Sequence changes in a minibinder for a Deinococcus ABC transporter substrate-binding protein

The target is an ABC transporter substrate-binding protein from Deinococcus.

Target sequence: MKKLLLTALLATLPAASAAGTLVFGANGDPISLESGNITDGISILVQRQIYDTLVDFKDGTTDLKPGLATSWKANADNTSWTFTLRQGVKFTDGTAMNADAIVFNLRRWWDKADPYGFRDQGRTFEIVGDLLGGYKGDASAVIKDIVKVNDTTVRVDLNKSSSVLPNVLAAGYFGIASPAAIKKDGAKYGTPASSPVGTGPFIFQSWQTGDRVTLKAN

Starting binder sequence: MFELRIETDPKKFPELLEKKFGIKIDKDKPIPDYPTLLIGGIPFRIKPPKDDDDDDEIYIGLIDEDDDD

Backbone model:
């Protein structure tokens, strides 16, 4: 009698708790889940689900729309771009997404001396070099400086006029990661030994090497 | 075979596929009629589910991959 009730309850609970899964089958693991570093399609597929960028593209177009920045404005000769940040945004680890977080990400990619760029451990951030002409101090570099104006505003100063800096930053290579997660994981960040953290719609759950990466809805 | 698995409410699959991956789901369109999706230069297609638990899973696999390989 009571066993029939428990059996019926157990039979319905598993069916009621089933979640839907979108599965992408591929021939291999991502190379890295660290933004700014890797361009292979599987890495970018996964990174786009975890991170948001400062600026985004409208669906299916190259027209810009807000990302973590709600607006952006160039000075008169396009040698400086100021980004106004969305307020009240948190990374999925609970830490604040603000100007400090944006500057942290941009500087670690651009400045070879940045302690969180881990250049002494083989990091290169080649996509920044390729798309932005080089790194801090390079003659060819587009970026001259990265300035926190206040808690919700970041300014990027340029060595060369560019009308397309927001377009470059909208590329899926430039996902904004939690500074706390990068500091915690150090040079392991983006590897299977780490837990990458963004603001995107999905939360990293696990990476079983050679098998799968699992994300859950935020 | 490697998998990216995204767990979410299956009622959100049409919106997710369209907005995040550019795939417009039409319940009357046969799976073979869906176009190739390029992700990072890698071709994918929607494929039949591997298992009978198909209502809760959408499978997107590599182009020209034989299911028997």
């Amino acid at each position: 009698m009571k066993k029939l009730l428990l059996t019926a309850l157990l039979a319905t609970l598993p069916a009621a708790s089933a979640a839907g899964t979108l599965v992408f089958g591929a021939n291999g693991d991502p190379i890295s889940l660290e933004s700014g570093n890797i361009t292979d399609g599987i890495s970018i597929l996964v990174q786009r689900q975890i991170y948001d960028t400062l600026v985004d593209f409208k669906d299916g177009t190259t027209d810009l729309k807000p990302g973590l920045a709600t607006s952006w404005k160039a000075n008169a000769d396009n040698t400086s771009w100021t980004f106004t940040l969305r307020q009240g945004v948190k990374f999925t680890d609970g830490t604040a997404m603000n100007a400090d977080a944006i500057v942290f990400n941009l500087r670690r990619w651009w400045d070879k001396a940045d302690p969180y760029g881990f250049r002494d451990q083989g990091r290169t951030f080649e996509i920044v070099g390729d798309l932005l002409g080089g790194y801090k101090g390079d003659a060819s570099a587009v970026i001259k400086d990265i300035v926190k104006v206040n808690d919700t505003t970041v300014r990027v100063d340029l060595n060369k006029s560019s009308s397309v800096l927001p377009n470059v930053l909208a590329a899926g290579y430039f996902g904004i990661a939690s500074p706390a997660a990068i500091k915690k994981d150090g040079a392991k960040y983006g590897t299977p030994a780490s837990s990458p953290v963004g603001t995107g719609p999905f939360i990293f759950q696990s990476w079983q090497t050679g098998d799968r990466v699992t994300l859950k809805a935020n | 075979m490697f998998e990216l698995r995204i767990e979410t409410d299956p009622k959100k699959f049409p919106e997710l596929l369209e907005k995040k991956f550019g795939i417009k789901i039409d319940k009357d369109k046969p799976i073979p009629d869906y176009p190739t999706l390029l992700i990072g230069g890698i071709p994918f297609r929607i494929k039949p589910p591997k298992d009978d638990d198909d209502d809760d899973e959408i499978y997107i696999g590599l182009i020209d991959e034989d299911d028997d390989d």

All structures and binding outcomes here are computed predictions, not measurements.

The first design substitutes I to R at position 6 and E to Y at position 7, and the complex shows greatly impaired predicted binding. In the starting binder, our initial reference, both residues lie in the first strand and form backbone hydrogen bonds with the target. Binder I6 rests against target L22, Q49 and F202, and binder E7 against target T214 and K216. The variant cannot be placed reliably. A charge in the largely nonpolar site of I6 is a plausible cause, though the substitutions are not tested separately.

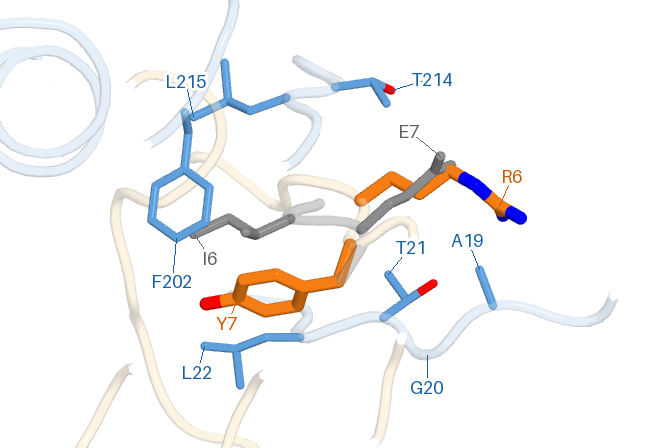
I to R at position 6 and E to Y at position 7, overlaid on the reference pose near target L22, F202 and T214, with old side chains gray, new ones orange and target residues blue. Here and below, any dashes link polar atoms that lie close in one sampled model; a bond that most other predictions lack is treated as absent in the text.

There is reason to expect that L to R at position 4, with F to W at position 21, makes binding much weaker. Binder L4, in the first strand, sits among target F24, L45, V46, V213 and L215, while F21 in the binder's helix meets target L22, F24 and Q49. No dependable pose emerges. Burying arginine among hydrophobic residues is probably costly, and the larger tryptophan may add crowding.

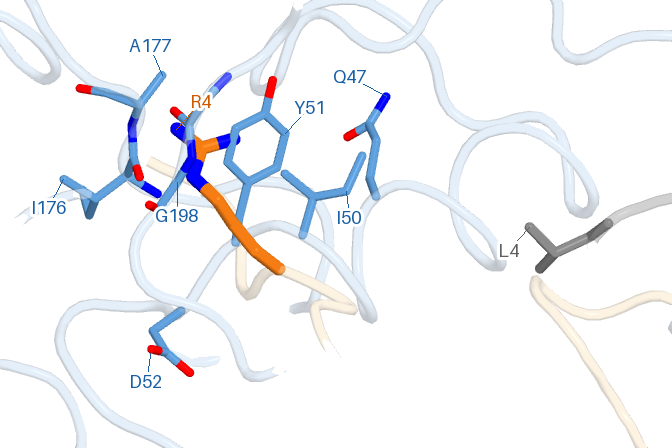
L to R at position 4, overlaid on the reference pose, with target residues including Q47, I50, Y51 and D52.

As a variant of the reference, the design with R to Q at position 5 and L to F at position 62 is predicted to be a weaker binder. Binder R5 lies against target T21, V23 and R212, and binder L62, in the fourth strand, against target A26 and N27. Glutamine would remove the repulsion with R212, yet the variant's placement is uncertain, and the contacts do not reveal which substitution is responsible.

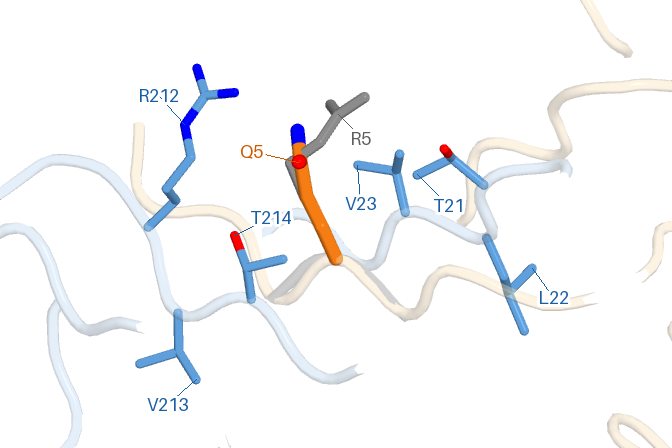
R to Q at position 5, beside target T21, V23, R212 and T214.

Following I to K at position 60, modelled binding is severely impaired. Binder I60 pairs its fourth-strand backbone with target V23 and G25 and lays its side chain on target L22 and F24. With lysine there is no convincing pose, which suggests that this greasy patch cannot accommodate a charge.

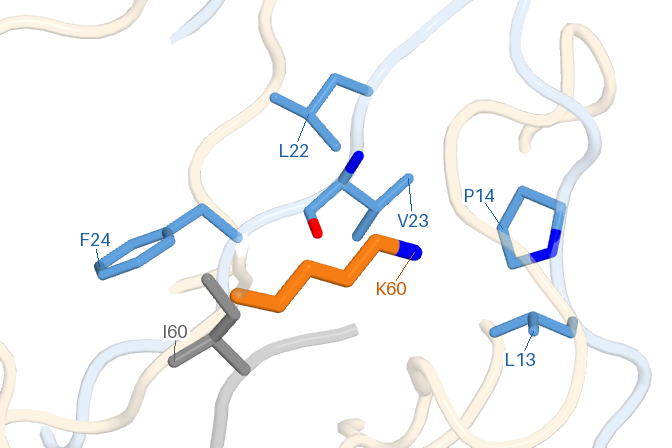
I to K at position 60, near target L22, V23 and F24.

Substituting M to Y at position 1 and L to Q at position 62 is expected to make binding much stronger. Binder M1 lay on target G25 and A26, and tyrosine only grazes that area. Binder Q62 keeps the contacts with target A26 and N27, adding a backbone hydrogen bond with target G25 and a hydrogen bond to the backbone of N27. These bonds may secure the end of the fourth strand, although the tyrosine could also contribute. This design becomes the reference.

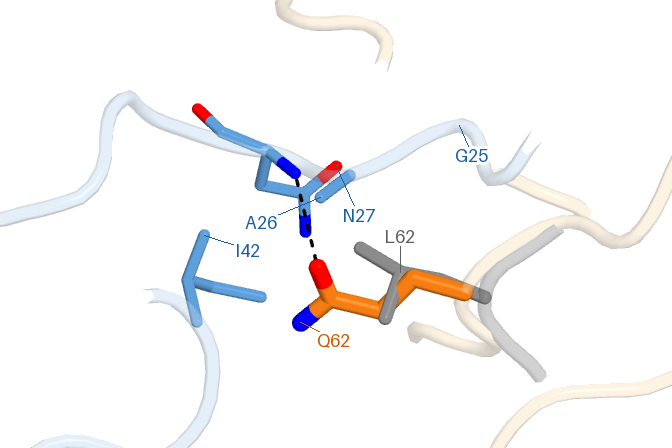
L to Q at position 62, with the old binder overlaid on the new pose near target G25, A26 and N27.

The design with K to D at position 12 is a stronger predicted binder than the reference. Neither residue at this helix position touches the target steadily. Elsewhere, binder F2 gains target V46 and binder I6 gains target L215, while binder F13 loses target A19. The effect seems indirect, and the contacts do not explain it. D12 is carried forward.

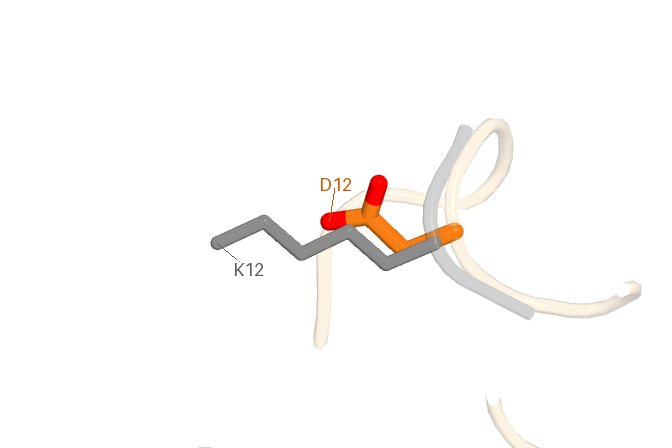
K to D at position 12, with the old binder overlaid on the new pose and no target residue close enough to draw.

Following L to F at position 4, predicted binding is essentially unchanged. Phenylalanine keeps the backbone bond with target F24 and leucine's hydrophobic neighbours, and also reaches target Q49. Nearby, binder F2 trades target I42 and V46 for W207 and G210. The pocket apparently accepts either nonpolar side chain, and the reference keeps leucine.

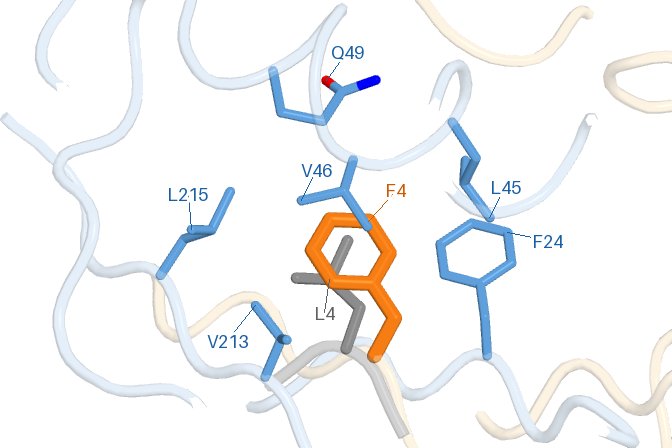
L to F at position 4, among target F24, L45, V46, Q49, V213 and L215.

There is reason to expect that F to Y at position 2, with P to Y at position 10, makes binding far weaker. Binder F2, in the first strand, fits between target G28 to P30 and D211 to V213. Binder P10, at the start of the helix, touches target L13, A19 and G20. The variant has no trustworthy placement. The added hydroxyl may not suit the site of F2, or tyrosine may be too bulky at position 10.

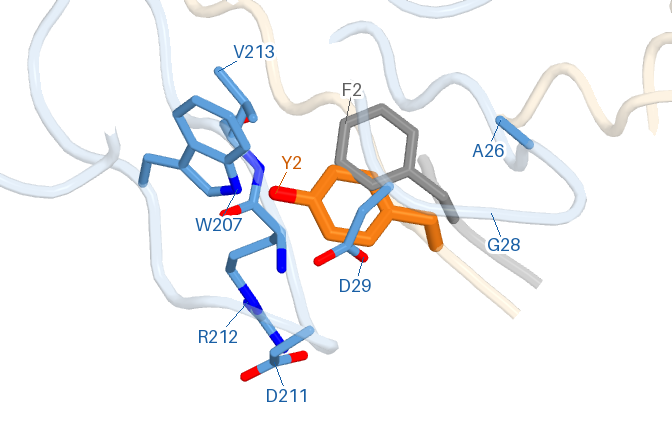
F to Y at position 2, near target G28, D29, W207, D211 and V213.

With F to G at position 13 and I to V at position 60, the design is predicted to be a much weaker binder. The helix residue F13 covered target L10, G20 and T21, whereas glycine offers only a backbone bond with target A19. Binder V60 retains its strand pairing and target F24 but no longer reaches target L22. Both substitutions remove nonpolar surface, a likely reason for the loss.

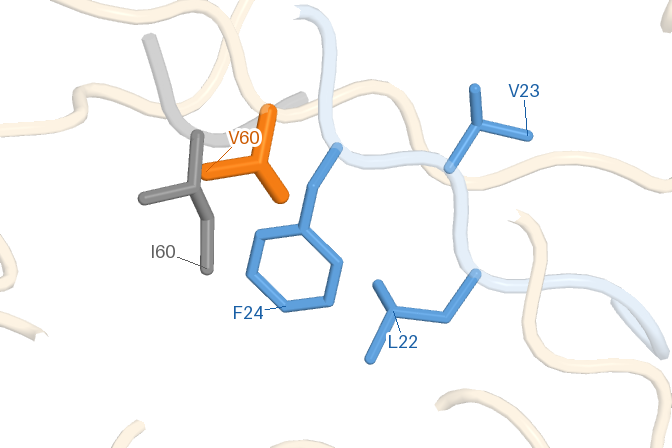
I to V at position 60, beside target L22, V23 and F24.

Following L to F at position 4, P to V at position 10 and K to R at position 20, the complex shows improved predicted binding. Binder F4 again reaches target Q49. Binder V10 touches target L10 and A18 and forms a backbone bond with A18, perhaps because valine has the amide hydrogen that proline lacks. In the helix, binder R20 keeps lysine's bond to the backbone of target R48, adds one to Q49, and touches target P201 instead of F202. Since F4 alone made little difference, the gain probably involves the other substitutions or the combination. All three enter the reference.

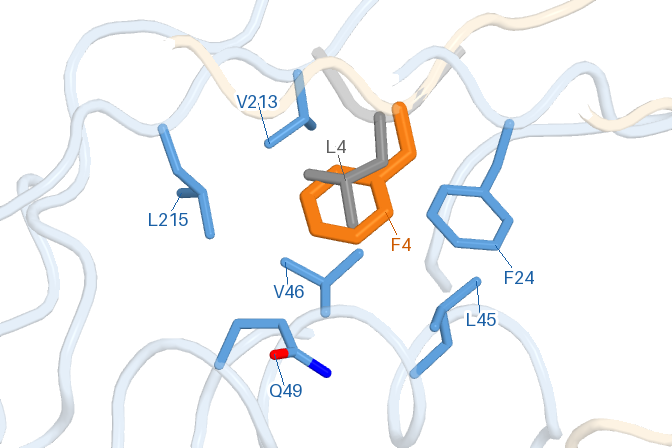
L to F at position 4 in the combined design, among target F24, L45, V46, Q49, V213 and L215.

Substituting T to L at position 8 and I to L at positions 31 and 42 is expected to weaken binding. Binder L8 keeps the backbone bond with target G20, and binder L42 still meets target G41 and I42. The clearer change is in a binder loop, where I31 had a backbone bond with target L4 and touched target L4, L5 and L6. Leucine retains only L5, so isoleucine's branching near the backbone may suit this stretch better.

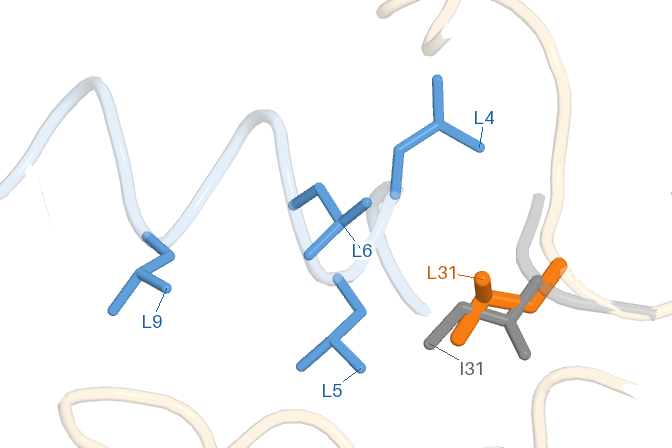
I to L at position 31, near target L4, L5, L6 and L9.

The design with K to D at position 11 and I to L at position 31 is a weaker predicted binder than the reference. Helix position 11 has no lasting target contact either way, while binder L31 loses steady contact with the target's leucine-rich start. This again casts suspicion on L31 without isolating it.

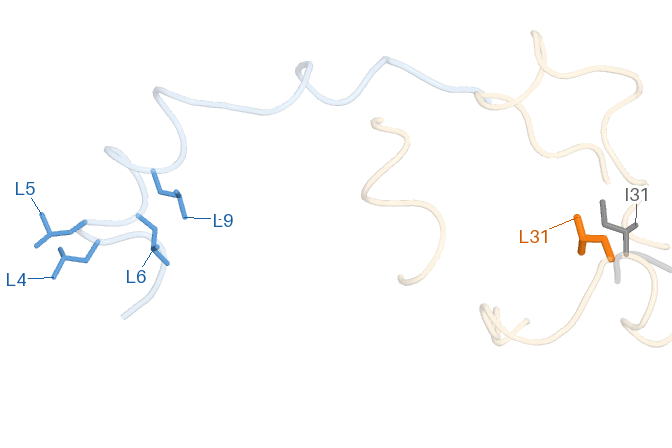
I to L at position 31, with target L4, L5, L6 and L9 drawn.

Following E to K at position 3, F to P at position 13 and I to L at position 31, computed binding is greatly impaired. Binder E3 had a salt bridge with target R212 and backbone bonds with target D211 and V213. The pose shifts, leaving K3 against target N27, P13 against target A19 and G20, and L31 against target A11 to L13. Charge reversal beside R212 may displace the first strand, and proline may disturb the helix.

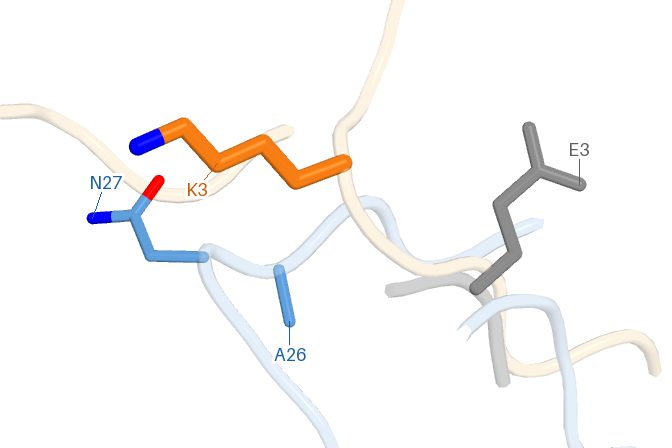
E to K at position 3, with the old binder overlaid on the new pose near target A26 and N27.

There is reason to expect that F to H at position 44 makes binding much weaker. Binder F44, in the third strand, rests on target F24, and with histidine the binder finds no reliable position. The smaller, more polar ring probably serves this hydrophobic cluster poorly, and might also unsettle the binder's own fold.

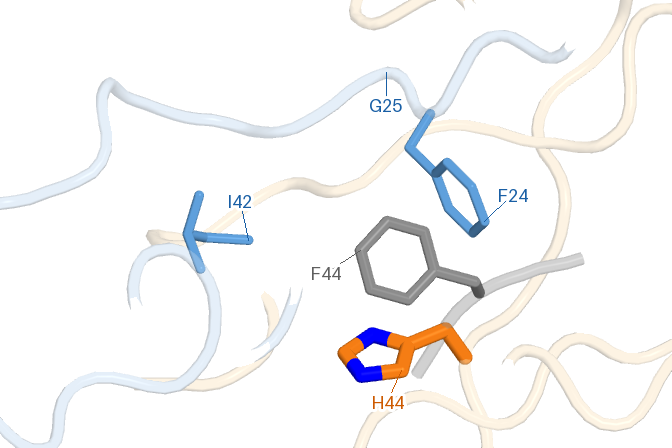
F to H at position 44, overlaid on the reference pose near target F24, G25 and I42.

As a variant of the reference, the design with F to P at position 13 and K to P at position 27 is predicted to bind more weakly. Binder P13 keeps target G20 and T21 but exchanges target L10 for L22, and binder V10 loses its bond with target A18. In the loop, the backbone bond of binder residue 27 moves from target T7 to T12. The prolines may disrupt how the binder holds the target's N-terminal segment.

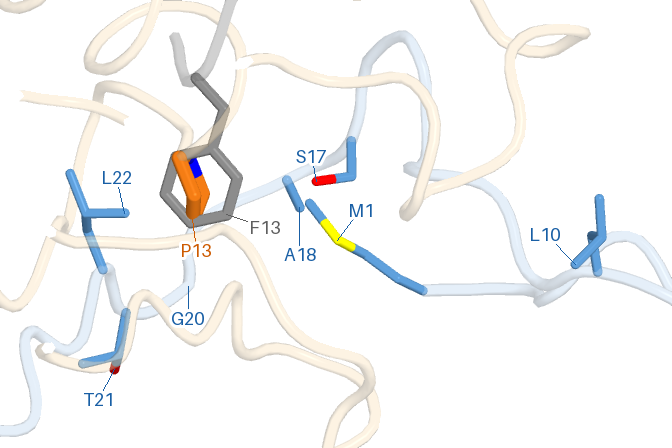
F to P at position 13, near target L10, A18, G20, T21 and L22.

Following E to K at position 3 and T to L at position 8, predicted binding is about the same. The pose shifts, however. Binder K3 loses the salt bridge and only brushes target D211. Binder L8 leaves target G20, bonds with the backbone of target L22 and nestles among L22, F24, Q49, F202 and L215, while binder F4 takes over the bond from binder F2 to target A26. The strand appears to slide by two residues, and burying leucine may offset what is lost. The reference is retained.

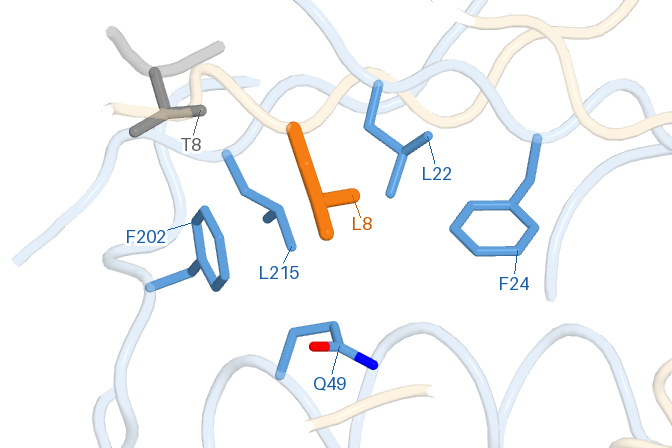
T to L at position 8, with the old binder overlaid on the new pose among target L22, F24, Q49, F202 and L215.

The best design overall carries Y1, F4, V10, D12, R20 and Q62. It has a confidently modelled interface and is predicted to bind much more strongly than the starting binder.

Final binder sequence: YFEFRIETDVKDFPELLEKRFGIKIDKDKPIPDYPTLLIGGIPFRIKPPKDDDDDDEIYIGQIDEDDDD

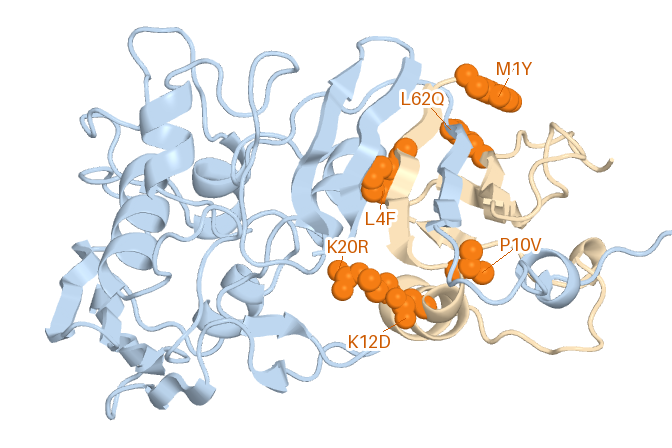
The whole final complex, with the target pale blue, the binder pale orange and side chains that differ from the start as orange spheres.

The predictions favor a binder that pairs strands with this target: binder residues 2 to 8 run between target G20 to A26 and D211 to A217, and binder residues 58 to 62 follow target T21 to N27. Around target L22 and F24 they favor sizeable nonpolar side chains, namely binder L or F at position 4, F44 and I60. Combined substitutions suggest, less firmly, keeping binder F2, I6, F13, F21 and I31.

At the edges, the favored designs add hydrogen bonds through binder V10, R20 and Q62, none tested alone, and carry D12 away from the interface. The predictions argue against charged or polar residues in the hydrophobic cluster and, more tentatively, against glycine or proline at position 13 and leucine at position 31.